# Tuning a minibinder against a Paenibacillus protein

The target is a glycoside hydrolase family 95-like protein from an unclassified Paenibacillus, possibly just one domain of it.

Target sequence: MLLQSHERDIHLLPALPGEWNEGSVKGLRARGGYTVNVSWANGLLEEATVTADFDGRSSVRYRGQTLDIDFTAGTSVTIGTAEEGLLRIRRGDAGTA

Starting minibinder, 63 residues: HDDDDDDELVKIPITVDIRIGGEPYSYTVEFTGPKSAFADYDRNRKRYRREARRLILAIILPQ

Computed backbone of the complex, before any changes:
Amino acid sequence: MLLQSHERDIHLLPALPGEWNEGSVKGLRARGGYTVNVSWANGLLEEATVTADFDGRSSVRYRGQTLDIDFTAGTSVTIGTAEEGLLRIRRGDAGTA
Amino acid sequence: HDDDDDDELVKIPITVDIRIGGEPYSYTVEFTGPKSAFADYDRNRKRYRREARRLILAIILPQ
């Protein structure tokens, strides 16, 4: 009874076991039309990629940090960490063709 | 002198079956690390599957 349909957090790695040093999981379908791939290394988030089927807004959570993102249909956002583990969108553009 | 006593890296895939809206899905989490860190894999397989499931559900069924 705790679920509320208006809470839309994509929660990355909520309790990564310490012995899982490096790893990944791909193709996770989050509610709202998102496809999420996640990788970690050294026990910490390395990269998450969220691809949106629709325009929309969603939040990504990692270790008590939340990053609110406005997605454009058909695009991907890549998320990682900066110094001290700060959650950050890396570049929204991969269009350096 | 060379010791492969090392912690040779090993890859462990954990596949979890989950129902979403009544439909069954299977997802695989892959992770690697020093062999010694996974020495008890066979004994811990249930625990690893539970942890993988938790990681997956946090994304596909947010709270």

The binder's second strand forms backbone hydrogen bonds with target Asn21, Glu22 and Ser24. Its helix lies across a largely hydrophobic surface that includes target Leu13, Trp20, Leu28 and Trp40, while binder Arg47 forms a salt bridge with target Glu19.

Every structure and binding effect here is a computed estimate, not a measurement. All mutations are in the binder, and each variant is built on and compared with the best design so far, called the template.

## 1. Leu55Ile, Ala58Pro and Ile59Val

What do these mutations do to the strength of the complex?

Prediction: They strengthen it. Ile55 keeps leucine's contacts with target Leu13 and Trp40 and adds Leu16 and Trp20, suggesting a better hydrophobic fit, though no mutation is tested alone. Pro58 and Val59 keep their predecessors' partners. Elsewhere, binder Thr32 gains packing against target Glu22, and binder Pro62 leaves target Asp9. This becomes the template.

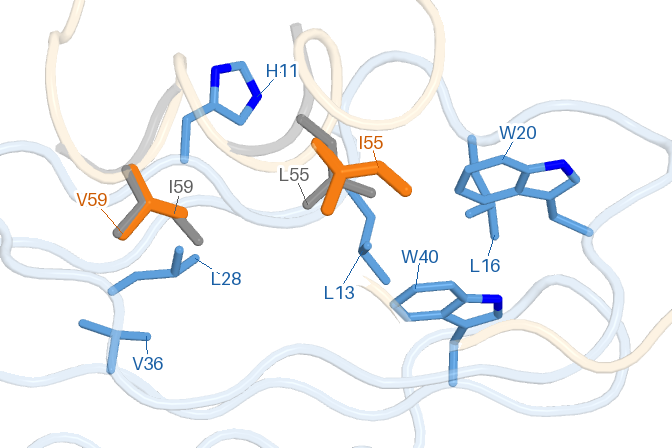
Ile59Val and Leu55Ile near target Leu13, Trp20 and Leu28, with old side chains gray, new ones orange and target residues blue. Throughout, dashed lines are the polar contacts of just the one model drawn; the text goes by what most predictions agree on, which may be fewer bonds.

## 2. Phe31Tyr and Glu51Ile

Would one expect this variant to bind less well than the template?

Prediction: Yes, weaker binding is expected. Both positions still touch target Trp20, and Ile51 keeps target Pro17, so the contacts don't explain the decline. The template stays.

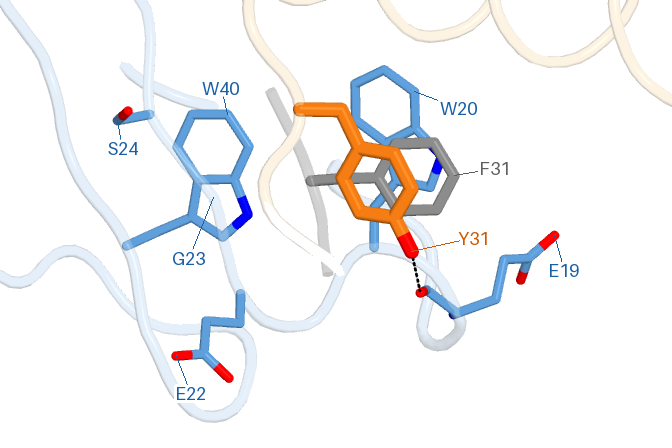
Phe31Tyr beside target Trp20, Glu22 and Gly23.

## 3. Glu30Tyr, Phe31Gln and Pro58His

After these mutations, does binding go down?

Prediction: Yes, sharply, and the binder can no longer be placed reliably. Polar glutamine may be a poor substitute for phenylalanine against target Trp20. The other mutations could also matter, disturbing the backbone bond to target Ser24 or the packing against target His11 and Pro14.

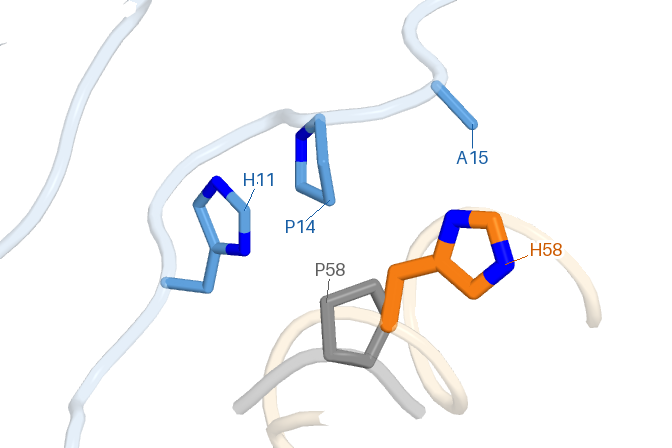
Pro58His beside target His11, Pro14 and Ala15.

## 4. Glu51Asn and Ile60Val

Does this pair weaken or strengthen the association?

Prediction: It strengthens it. Asn51 still rests against target Pro17 and Trp20 and adds a hydrogen bond to target Glu19. A neutral amide plausibly suits that acidic neighbor better than another negative charge. Val60 keeps target Leu28 but loses Arg29. Both mutations carry forward.

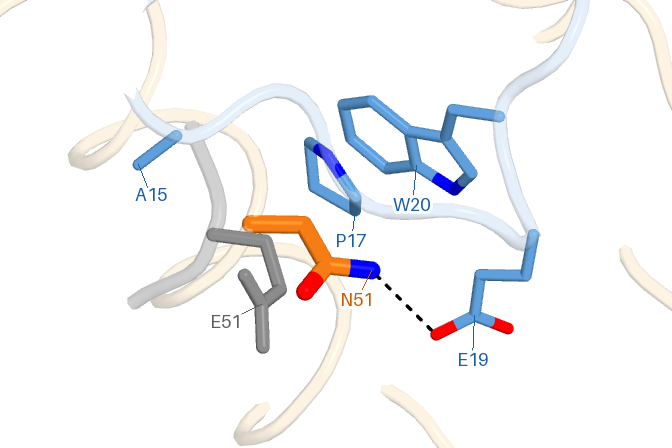
Glu51Asn among target Pro17, Glu19 and Trp20.

## 5. Arg47Gly and Tyr48Phe

What happens to the strength of the complex?

Prediction: It drops greatly. Glycine gives up the salt bridge to target Glu19 and may loosen the helix, while binder Ile55 loses target Pro17. Phe48 still meets target Trp20, making Arg47Gly the likelier cause.

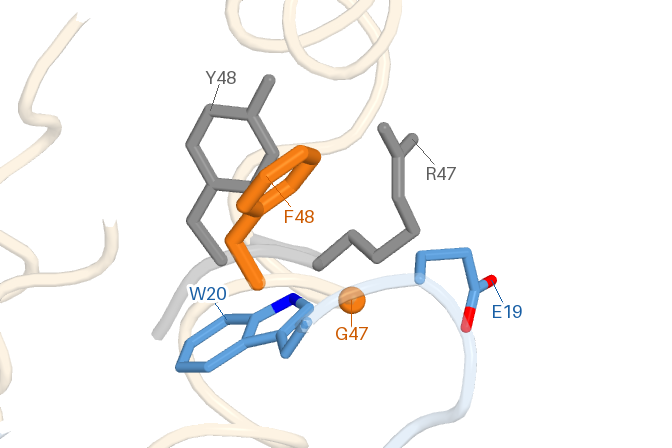
Tyr48Phe and Arg47Gly beside target Glu19 and Trp20.

## 6. Tyr48Glu, Ala52Gly and Gln63His

Should we anticipate weaker binding than the template's?

Prediction: Yes, far weaker, with no dependable bound arrangement. Binder Tyr48 and Ala52 both lay against target Trp20, and a charge and a missing methyl group probably spoil that packing. Binder Gln63 had no consistent contact to lose.

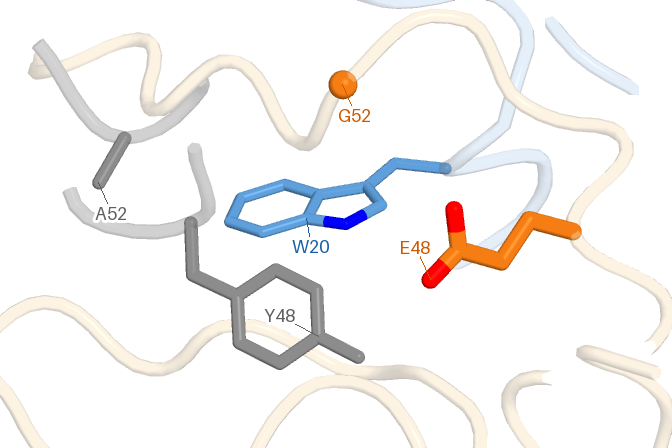
Tyr48Glu and Ala52Gly near target Trp20, overlaid on the template's pose.

## 7. Leu9Arg and Phe31Val

Does binding fall after these two mutations?

Prediction: No, it rises. Leu9 had no lasting contact with the target, whereas Arg9 forms a salt bridge with target Glu22. The smaller Val31 still reaches target Trp20. The charge pair is a plausible reason, though valine may contribute. Both join the template.

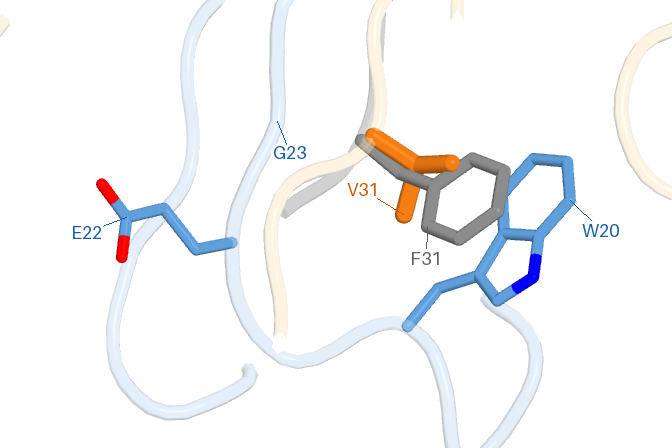
Phe31Val beside target Trp20, Glu22 and Gly23.

## 8. Glu30Asn and Tyr48Trp

Does this variant loosen or tighten the association?

Prediction: It loosens it. Asn30 keeps the backbone bond to target Ser24, and Trp48 still meets target Trp20. Binder Ile55 loses target Pro17, perhaps because the bulkier ring nudges the helix. Neither mutation is kept.

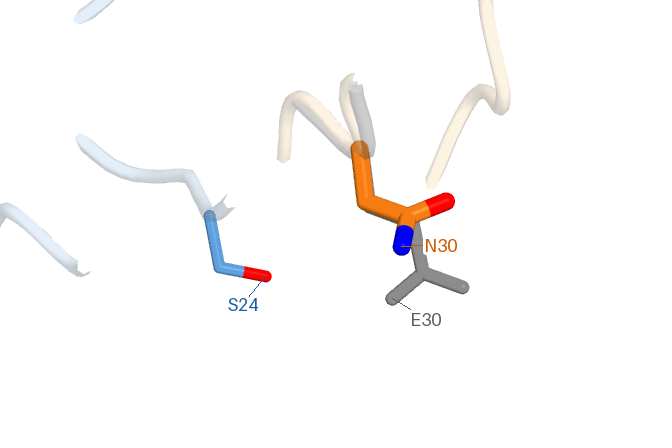
Glu30Asn next to target Ser24.

## 9. Arg9Lys, Ile14Thr and Val60Thr

How do these mutations affect the complex's strength?

Prediction: They weaken it severely, leaving the binder's position uncertain. The threonines put hydroxyl groups where hydrophobic side chains met target Trp20 and Leu28, which is probably costly. Lysine keeps the charge but might not preserve the bridge to target Glu22.

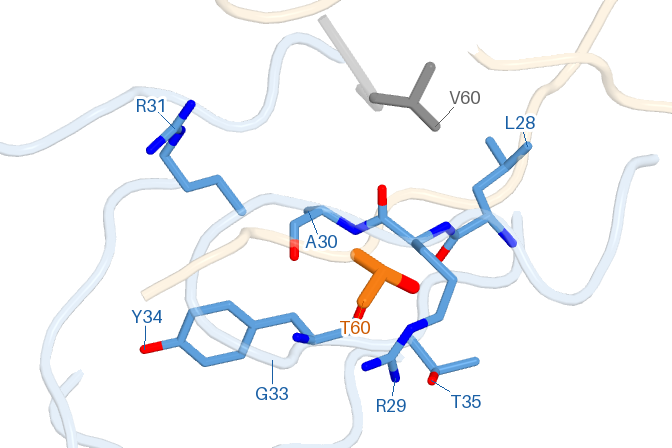
Val60Thr near target Leu28 and Arg29, overlaid on the template's pose.

## 10. Arg47His and Arg54Phe

Would one expect this pair to reduce binding?

Prediction: Yes, greatly, and no convincing complex emerges. Shorter, mostly neutral histidine is unlikely to replace arginine's salt bridge to target Glu19. Phe54 removes another positive charge and puts a rigid ring where arginine touched target Ala15.

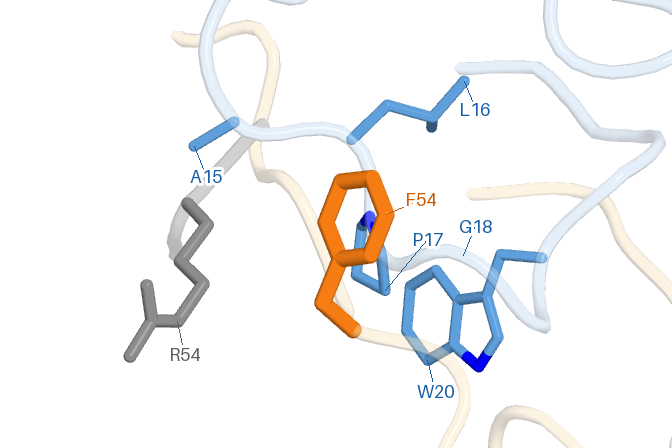
Arg54Phe near target Ala15 and Pro17, overlaid on the template's pose.

## 11. Asp40Asn, Pro58Ala and Leu61Ala

Does binding decline with these mutations?

Prediction: No, it stays about level. Binder positions 40 and 61 have no regular target partner before or after. Ala58 keeps target His11 and Pro14, with a backbone bond to His11. Binder Ile55 loses target Leu16, Pro17 and Trp40 without evident net cost. The template is unchanged.

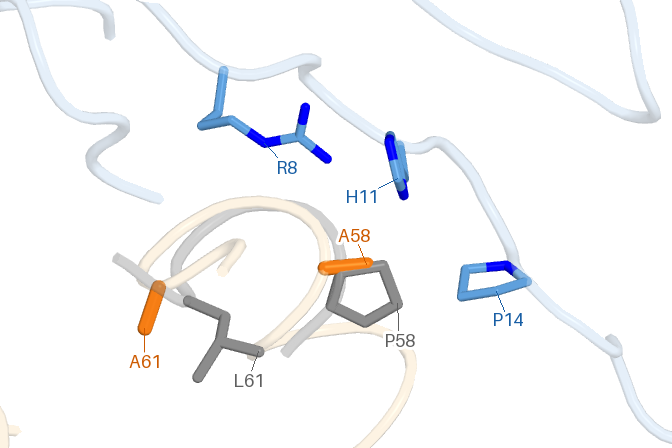
Pro58Ala and Leu61Ala with target Arg8, His11 and Pro14.

## 12. Val29Arg and Leu61Gln

Is the association weakened or strengthened?

Prediction: It is much weakened, with no trustworthy binding geometry. Binder Val29 sat against target Val25, a hydrophobic spot that probably cannot accommodate a long, charged arginine. Position 61 tolerated alanine in variant 11, so it seems less suspect.

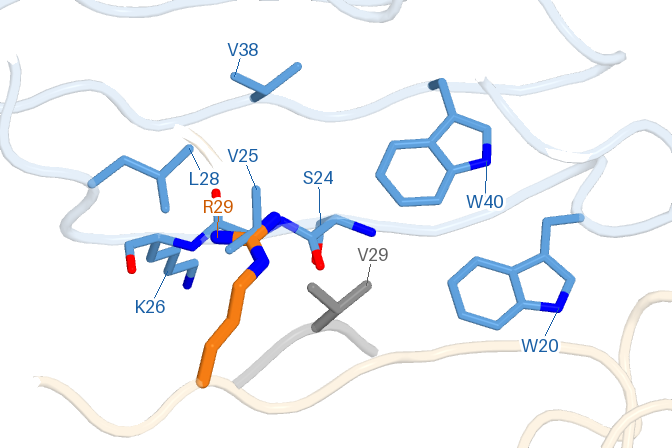
Val29Arg near target Trp20, Val25 and Trp40, overlaid on the template's pose.

## 13. Arg47Gln and Tyr48Glu

What does this pair do to the complex?

Prediction: It weakens it drastically, and the binder's placement becomes unclear. Gln47 lacks the charge that paired with target Glu19. Glu48 replaces the ring against target Trp20 with an acid, which that same Glu19 may repel.

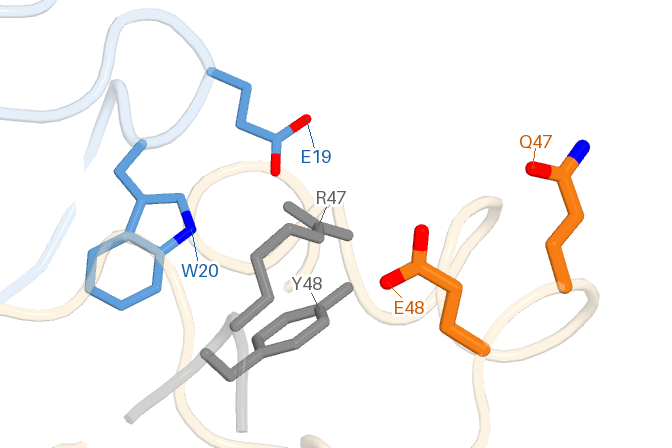
Arg47Gln and Tyr48Glu near target Glu19 and Trp20, overlaid on the template's pose.

## 14. Asn51His and Val59Ile

Would one anticipate poorer binding here?

Prediction: No, comparable binding is anticipated. His51 keeps target Pro17 and Trp20, and the larger Ile59 adds target Ala30. Losses may offset that gain: binder Arg47, Ala52 and Ile55 lose their links to target Glu19, Trp20 and Pro17, respectively. The template stands.

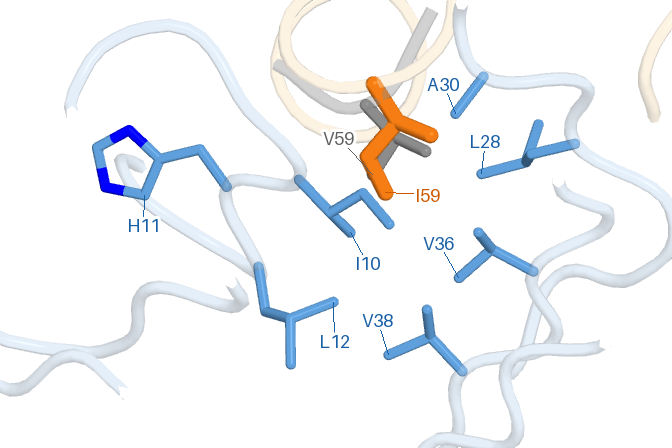
Val59Ile among target Ile10, Leu28, Ala30 and Val36.

## 15. Val29Ile, Tyr48Pro and Pro58Val

After these mutations, does binding drop?

Prediction: Yes, steeply, with no reliable fit to the target. Pro48 removes the aromatic ring from target Trp20 and probably disrupts the helix. The mutations facing target Val25, His11 and Pro14 cannot be judged separately.

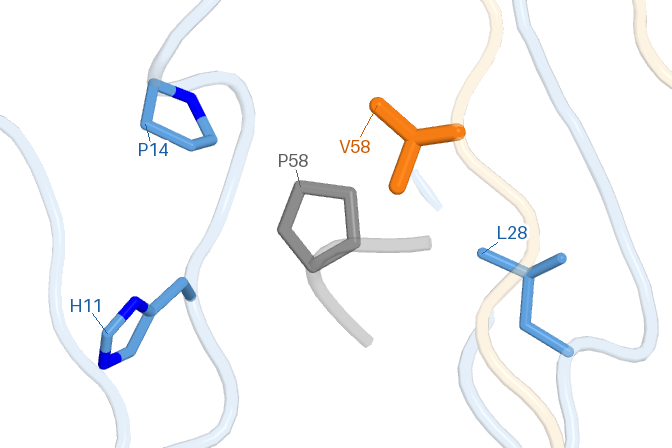
Pro58Val near target His11 and Pro14, overlaid on the template's pose.

## 16. Val31Pro, Tyr48Asn and Ile56Leu

Does this variant weaken or strengthen the association?

Prediction: It weakens it greatly, leaving the bound structure in doubt. Proline may distort the strand and asparagine offers little hydrophobic surface, both at positions that touched target Trp20. Ile56Leu, facing target Leu28, looks milder.

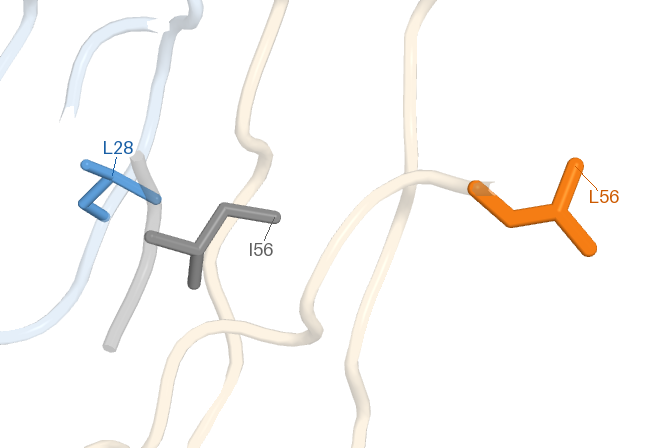
Ile56Leu near target Leu28, overlaid on the template's pose.

## What this target wants

The best design is variant 7, predicted to bind far better than the start. It carries Leu9Arg, Phe31Val, Glu51Asn, Leu55Ile, Ala58Pro, Ile59Val and Ile60Val.

Final sequence: HDDDDDDERVKIPITVDIRIGGEPYSYTVEVTGPKSAFADYDRNRKRYRRNARRIILPVVLPQ

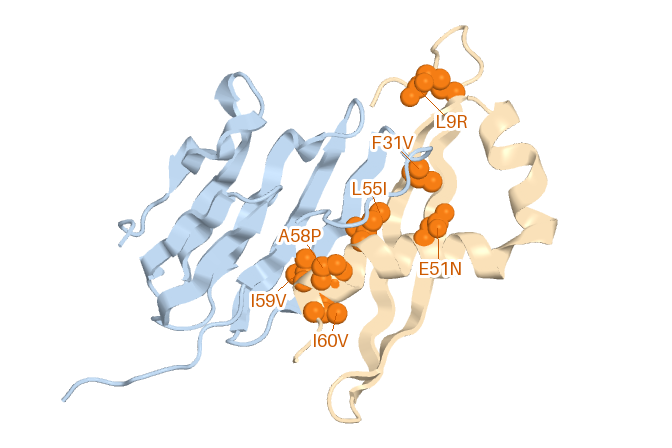
The final complex, with the target pale blue, the binder pale orange and side chains that differ from the start as orange spheres.

The predictions favor hydrophobic cover for target Trp20 from binder Ile14, Val31, Tyr48, Ala52 and Ile55. They also favor aliphatic side chains at binder position 29, against target Val25, and at 56, 59 and 60, around target Leu28. Backbone bonds from binder Glu30 and Thr32 align the strand. Target Glu19 and Glu22 are matched by binder Arg47 and Arg9, with a neutral polar residue at binder position 51.

The predictions argue against charged or more polar replacements at those hydrophobic contacts, losing Arg47, or replacing Tyr48. Glycine or proline within the binding strand or mid-helix also looks risky, although proline fits at 58, near the helix's end. Because every variant combines mutations, each of these preferences remains an inference.